The target is N5-carboxyaminoimidazole ribonucleotide mutase from Candidatus Gottesmanbacteria.

Target sequence: MIVIIAGSERDAETYKEIARNLEKFLVPFKVHIASAHKTPEYLLKILDSYEKKQKPLIYICVAGRSNALGGFVDAHTVYPVINCPPKSAAFAGLDILSSLRMPSGIAALTVLEADQASLAAVKMLALQNKRLKNKIVTFQNQMKKEVLKINQ

Starting nanobody, numbered sequentially: QVQLQESGGGLVQAGGSLRLSCAASGQTFGIVVMGWFRQAPGKEREFVALILSYSGLTYYADSVQGRFTISRDNAETTVYLQMNSLKPEDTAVYYCAASTASELEPDSEDVYWGQGTQVTVSS

Backbone model:
Amino acid sequence: MIVIIAGSERDAETYKEIARNLEKFLVPFKVHIASAHKTPEYLLKILDSYEKKQKPLIYICVAGRSNALGGFVDAHTVYPVINCPPKSAAFAGLDILSSLRMPSGIAALTVLEADQASLAAVKMLALQNKRLKNKIVTFQNQMKKEVLKINQ
Amino acid sequence: QVQLQESGGGLVQAGGSLRLSCAASGQTFGIVVMGWFRQAPGKEREFVALILSYSGLTYYADSVQGRFTISRDNAETTVYLQMNSLKPEDTAVYYCAASTASELEPDSEDVYWGQGTQVTVSS
């Protein structure tokens, strides 16, 4: 299962694109809005509900500017966390460092493009899922076909 | 909490058409799939059709493929089932379903159901 957490409804362009790509792979997922800065207790409630289930999970966290979300989630789970911050020109684009420069002991990954964040999460699930592995092979073969078609 | 309200059921002659509607209200944000199931007297509830919330991809039971079409409105709070070329074996109570998980498993806690609407197809 993949859990998408977005810091704000304003991040809809990004988290909807992530969800759309997960639907193409037929991967189970859920979407929540929760802010590490504004609603930390609600965010903890969401995390506790998933951690009790003892199922393979991957979190995709969508927040930008001073991004606290991915690091917060990573500290409260044994499962992988992927930051997918919305595109921003804030601070001449340097706001991305808040997603890249994690504190010691925090292992949140960062993937900048929404479709690539979905694919990364699917690849992590595919380590133990042959159906998903086969879907990734089909996806990669289609990309090869499109590139080779240009040479015709 | 999500409430689902079906409408559009009724009596129709074989070969006819009906359009069912299902309006979702309440806490609809987390809904990732909506669809239709049906239950004939003395039978188990069976899958009819579904539509995925983000991609708009659709899936149908083999028994209705090519005759039924699921769609949704622009606000994505209402789904429709257009039923064409109706047969007597399509007679059933039709239930709208919505799920906060990407699967419509009938026994899942994540699935919400409407009250059902009767479709009767006379020969």

All structures and binding effects here are computed, and none are measured.

Round 1 makes V32M/A101N in the binder. Val32 in CDR1 rests on target Phe29, and Ala101 in CDR3 grazes target Phe29 and Lys30. Predicted affinity improves, so this becomes the reference. Met32 stays on target Phe29 and Asn101 grazes Lys30. Binder Thr100 gains a hydrogen bond to the Lys30 backbone while Ser102 loses its contacts, a trade that doesn't clearly explain the gain.

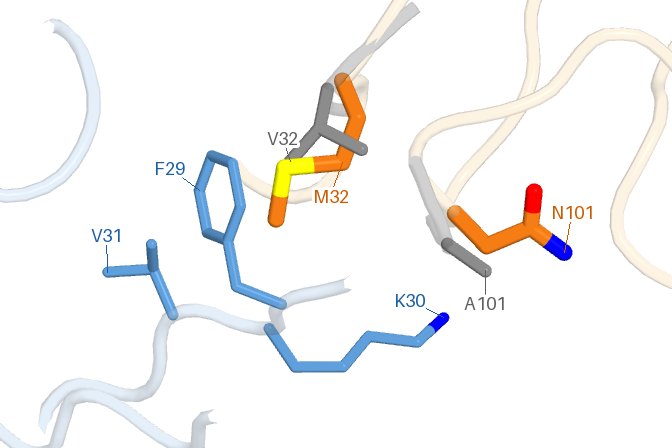
V32M/A101N by target Phe29, Lys30 and Val31, with old side chains gray, new ones orange and target residues blue. Only one of the repeated predictions is pictured each time, with dashes for its possible hydrogen bonds; a bond that most other predictions lack is treated as absent in the text.

Round 2 tries M32P/N101A, at the positions touching target Phe29 and Lys30. The variant's predicted affinity decreases. Pro32 still meets target Phe29 and binder Ser102 gains hydrogen bonds, but Thr100 loses its bond. Proline may constrain CDR1 awkwardly.

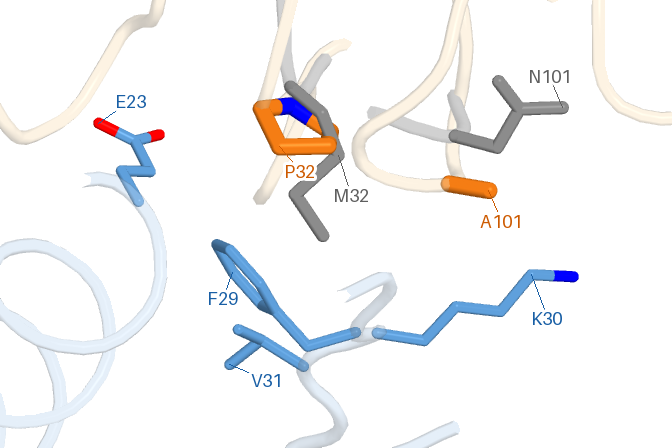
M32P/N101A by target Phe29, Lys30 and Val31.

Round 3 is Y54T/N101K. Tyr54 in CDR2 lies across target Lys16, Ala19, Arg20, Glu23, Phe29 and Val31, while Asn101 grazes Lys30. The modelled hold is far looser, with no reliable pose. Threonine probably cannot cover the ring's footprint, and Lys101 may repel target Lys30.

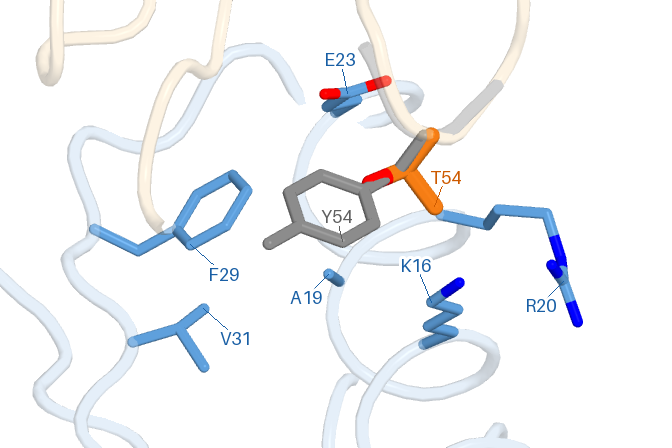
Y54T laid onto the earlier pose, by target Ala19, Arg20 and Glu23.

Round 4 brings Y59Q/D110N. Tyr59 brushes target Leu26, and Asp110 has no steady partner in this reference. Predicted affinity is about the same, and the reference stays. Neither replacement makes lasting contact, so there was probably little to lose.

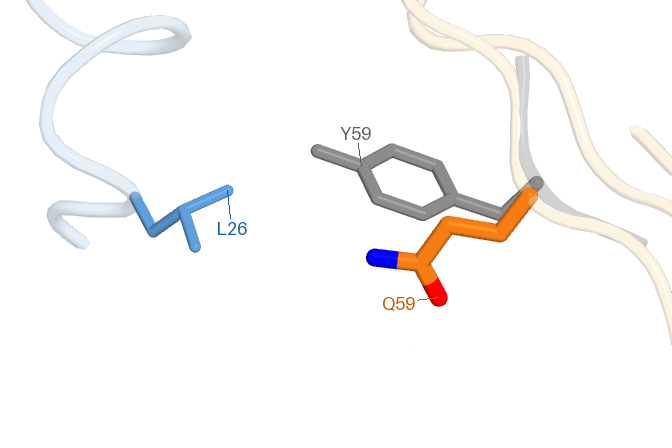
Y59Q by target Leu26.

Round 5 tests S53T/N101I, where the old residues only skim target Glu23 and Lys30, respectively. Predicted affinity increases greatly, making this the reference. Thr53 hydrogen-bonds to Glu23 through its backbone, and Ile101 nestles against target Met1, Pro28, Phe29 and Lys30. Binder Ser102 bonds to the backbone of target Val27 and Phe29. Filling a largely nonpolar patch plausibly steadies CDR3, though either mutation could contribute.

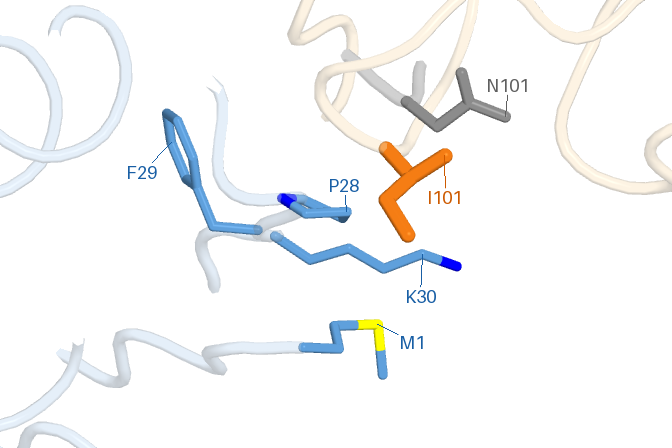
N101I by target Met1, Pro28, Phe29 and Lys30.

Round 6 changes F29Q/D110S. The binder's own Phe29 sits against target Tyr15, Val31, His32 and Ile33, and Asp110 now forms a salt bridge with target Lys30. The computed hold is much looser. Neither new residue keeps a steady contact, and losing both aromatic packing and a charge pair is the likely cost.

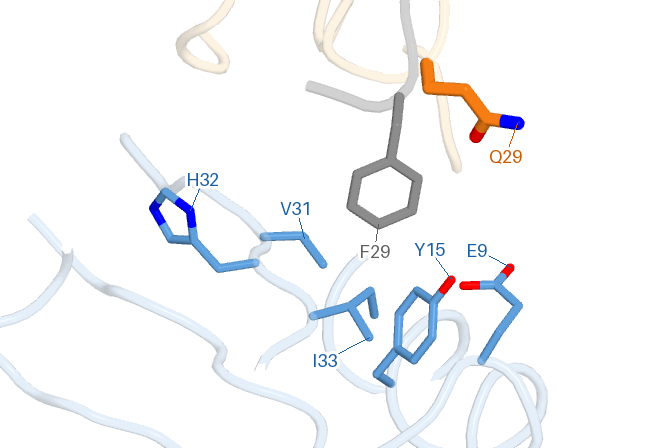
F29Q by target Tyr15, Val31, His32 and Ile33.

Round 7 combines L52Y/T53V/S55V/Y59A. Leu52 leans on target Glu23, Thr53 and Ser55 hydrogen-bond to it, and Tyr59 rests on target Leu26. Predicted affinity worsens sharply. Tyr52 reaches Leu26 and Val55 touches target Arg20 and Lys24, but Ala59 loses contact. The backbone bonds to Glu23 survive while the serine hydroxyl's bond disappears, which may be part of the penalty.

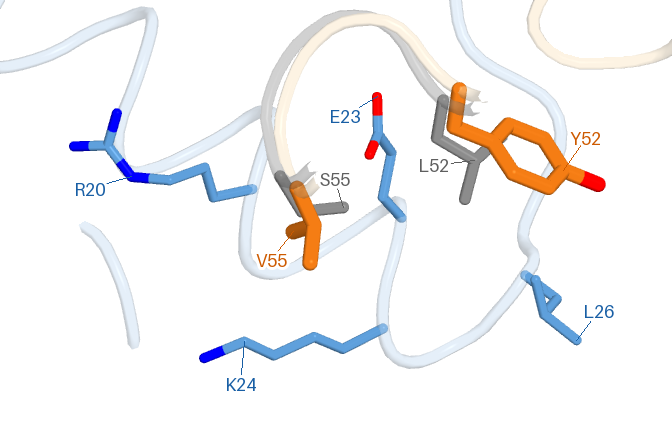
S55V/L52Y by target Arg20, Glu23, Lys24 and Leu26.

Round 8 pairs L52Y/S102P. Leu52 touches target Glu23, and Ser102 bonds to the backbone of target Val27 and Phe29. The variant's predicted affinity falls steeply, and no dependable pose emerges. Proline has neither a hydroxyl nor a backbone NH, so it likely breaks that pairing.

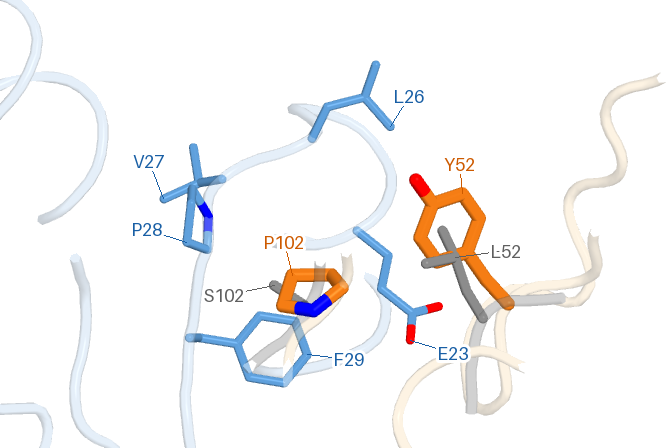
S102P/L52Y by target Glu23, Val27 and Phe29.

Round 9 is Y54N/Y59E, replacing the tyrosines on the target's helix-and-strand surface and on its Leu26. The modelled hold is looser. Asn54 adds a hydrogen bond to target Glu23 but no longer reaches Lys16, Phe29 or Val31, and Glu59 leaves Leu26. The extra bond apparently cannot repay the lost packing.

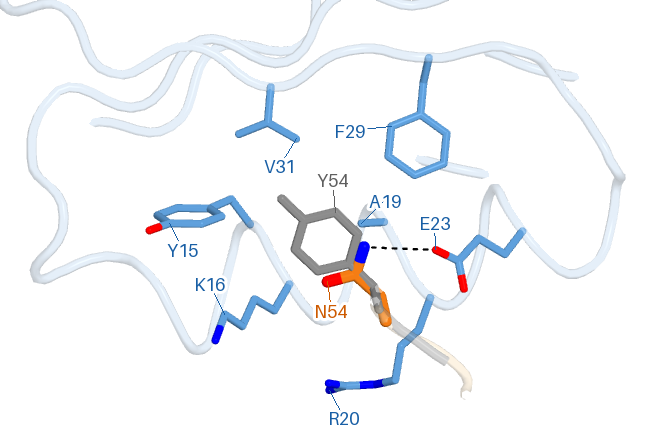
Y54N by target Lys16, Glu23, Phe29 and Val31.

Round 10 makes M32I/T53R/I101F/S102P. Met32 spans target Phe29, Lys30 and Val31, Thr53 bonds to Glu23, and Ile101 and Ser102 grip the stretch around Pro28. Predicted affinity is much worse. Of its predecessor's partners, Ile32 keeps only Phe29, while Phe101 loses that residue and Arg53 hardly meets Glu23. Pro102 merely touches target Pro28, so the missing backbone bonds are again a suspect.

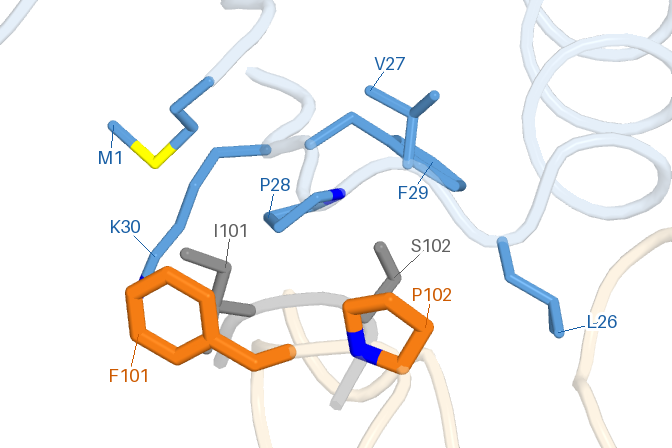
I101F/S102P by target Met1, Pro28, Phe29 and Lys30.

Round 11 tries M32I/E103T. Met32 covers target Phe29 through Val31, and Glu103 rests on target Pro28. Predicted affinity decreases greatly. Ile32 misses Val31, Thr103 loses contact, and binder Thr53 drops its bond to target Glu23. Both shorter, branched side chains may simply lack the reach.

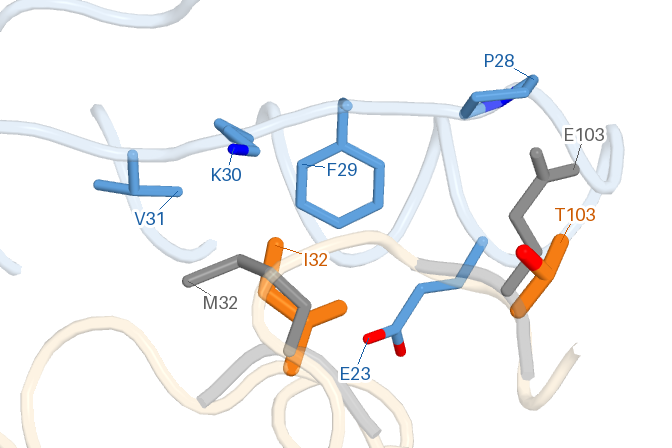
M32I/E103T by target Pro28, Phe29 and Val31.

Round 12 tests S55N/D110N, at the residues bonded to target Glu23 and Lys30. The computed hold is far looser, without a trustworthy pose. Asn110 cannot form a salt bridge, and Asn55 may fit poorly where serine did.

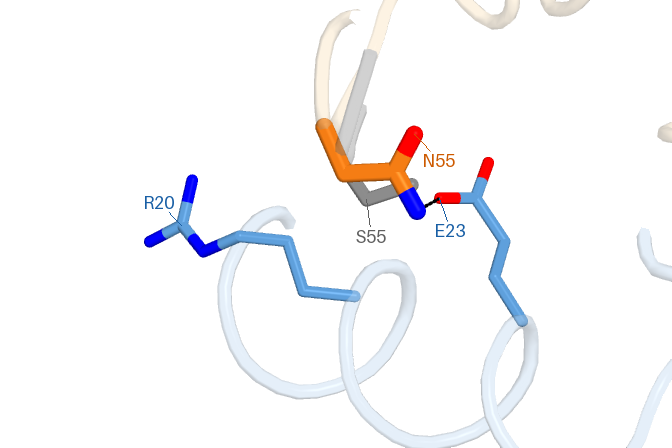
S55N by target Arg20 and Glu23.

Round 13 brings L52D/S55T, both at residues contacting target Glu23. Predicted affinity worsens greatly, and the model settles on no pose. Asp52 would put negative charge beside the glutamate, a plausible cause that leaves threonine's own effect unknown.

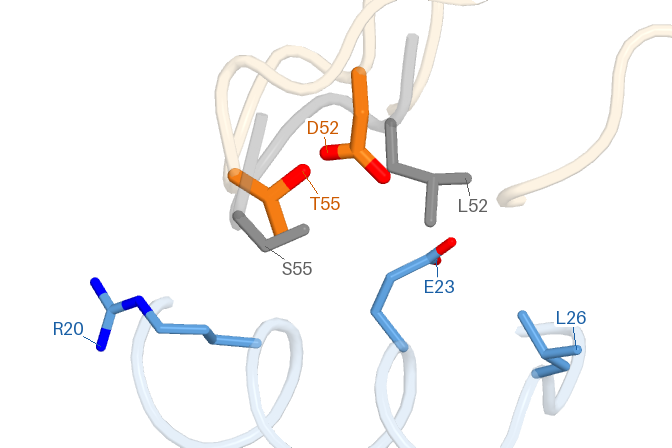
S55T/L52D by target Arg20, Glu23 and Leu26.

Round 14 changes the same Glu23-facing pair with L52I/S55A. The variant's predicted affinity drops a long way. Both residues still touch target Glu23, but Ala55 bonds only through its backbone and binder Thr53 loses its bond. Even these modest changes seem to unsettle the hydrogen-bond network.

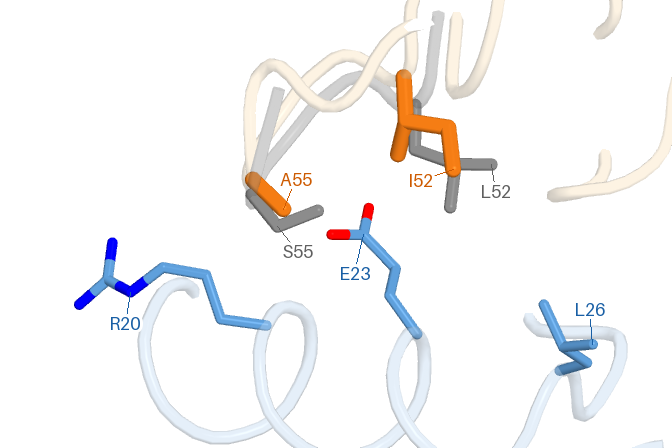
S55A/L52I by target Arg20, Glu23 and Leu26.

Round 15 combines L52V/I101L/S102W/D110H. Leu52 meets target Glu23, Ile101 and Ser102 hold the region around Pro28, and Asp110 pairs with Lys30. The modelled hold is much looser, with no convincing pose. Tryptophan may crowd the close backbone approach, though the blame cannot be assigned to one mutation.

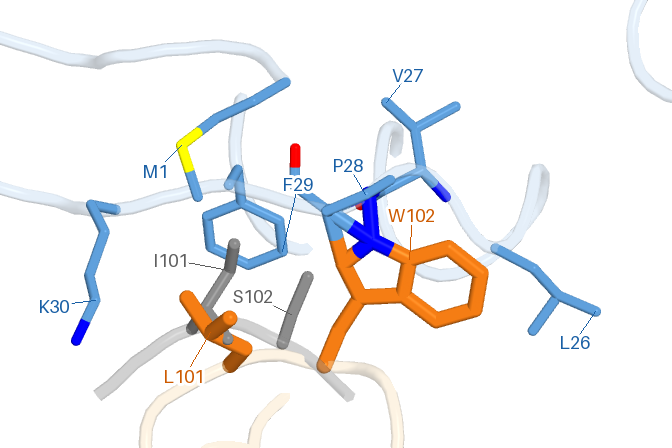
S102W/I101L by target Val27, Pro28 and Phe29.

Round 16 is V33A/M34R/L52F/Y59R. Val33 and Met34 have no steady target contact, while Leu52 touches target Glu23 and Tyr59 touches Leu26. Predicted affinity improves, and this becomes the reference. Phe52 spans Glu23 and Leu26, Arg59 stays on Leu26, and Ala33 and Arg34 remain out of contact. Binder Ser55 and Leu57 pick up target Arg20 and Lys24, respectively. Broader CDR2 packing may outweigh binder Phe29 losing target Tyr15, Val31 and His32.

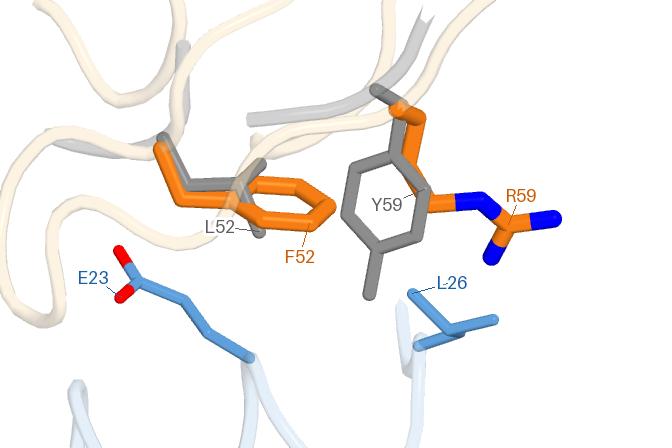
L52F/Y59R by target Glu23 and Leu26.

Round 17 applies F52L/R59Y, reverting the residues that share target Leu26. Predicted affinity decreases. Tyr59 still touches Leu26, but Leu52 falls short of it, and binder Ser55 loses target Arg20. Since Ala33 and Arg34 remain, this supports a contribution from the Phe52/Arg59 pair without separating the two.

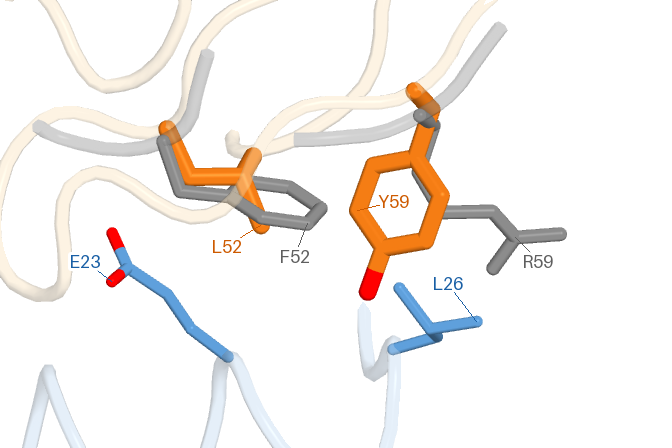
F52L/R59Y by target Glu23 and Leu26.

Round 18 makes S55L/L57R. Ser55 touches target Arg20 and bonds to Glu23, and Leu57 rests on target Lys24. The computed hold is looser. Both new residues touch Lys24, but Leu55 has no side-chain bond to Glu23. That loss, or placing arginine beside lysine, could explain the decline.

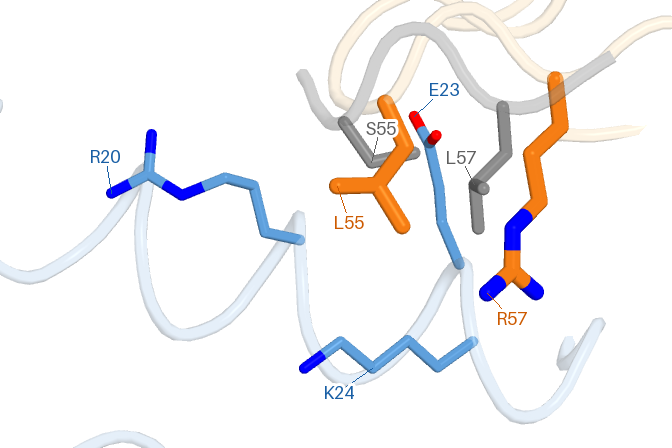
S55L/L57R by target Arg20, Glu23 and Lys24.

The best design is the round 16 reference, carrying V32M/V33A/M34R/L52F/S53T/Y59R/A101I. It is predicted to bind far better than the start, with a confidently modelled interface.

Final sequence: QVQLQESGGGLVQAGGSLRLSCAASGQTFGIMARGWFRQAPGKEREFVALIFTYSGLTRYADSVQGRFTISRDNAETTVYLQMNSLKPEDTAVYYCAASTISELEPDSEDVYWGQGTQVTVSS

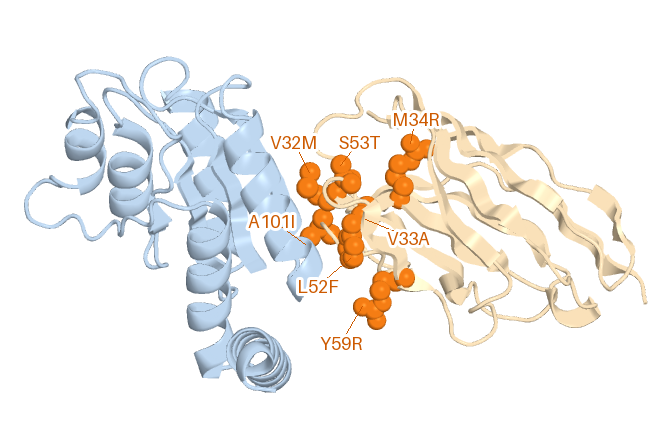
The final complex, with the target pale blue, the binder pale orange and side chains differing from the start as orange spheres.

The predictions favor a binder that holds both the target's helix around Glu23 and the neighboring loop and strand, though every round changed several residues, so individual preferences are inferences. On the helix, they favor a broad aromatic Tyr54, a small hydroxyl-bearing Ser55, and backbone bonds from binder positions 53 to 55 to target Glu23. Phe52 and Arg59 together cover target Leu26.

Along the loop and strand, they favor a long, flexible Met32, a hydrophobic Ile101 by target Met1 and Pro28, and a small Ser102 that can bond to the target backbone. Binder Phe29 supplies packing on target Ile33, Glu103 reaches Pro28, and acidic Asp110 pairs with Lys30.

They argue against shrinking Tyr54, replacing Ser55, putting proline or bulk at binder position 102, and placing like charges beside target Glu23, Lys24 or Lys30.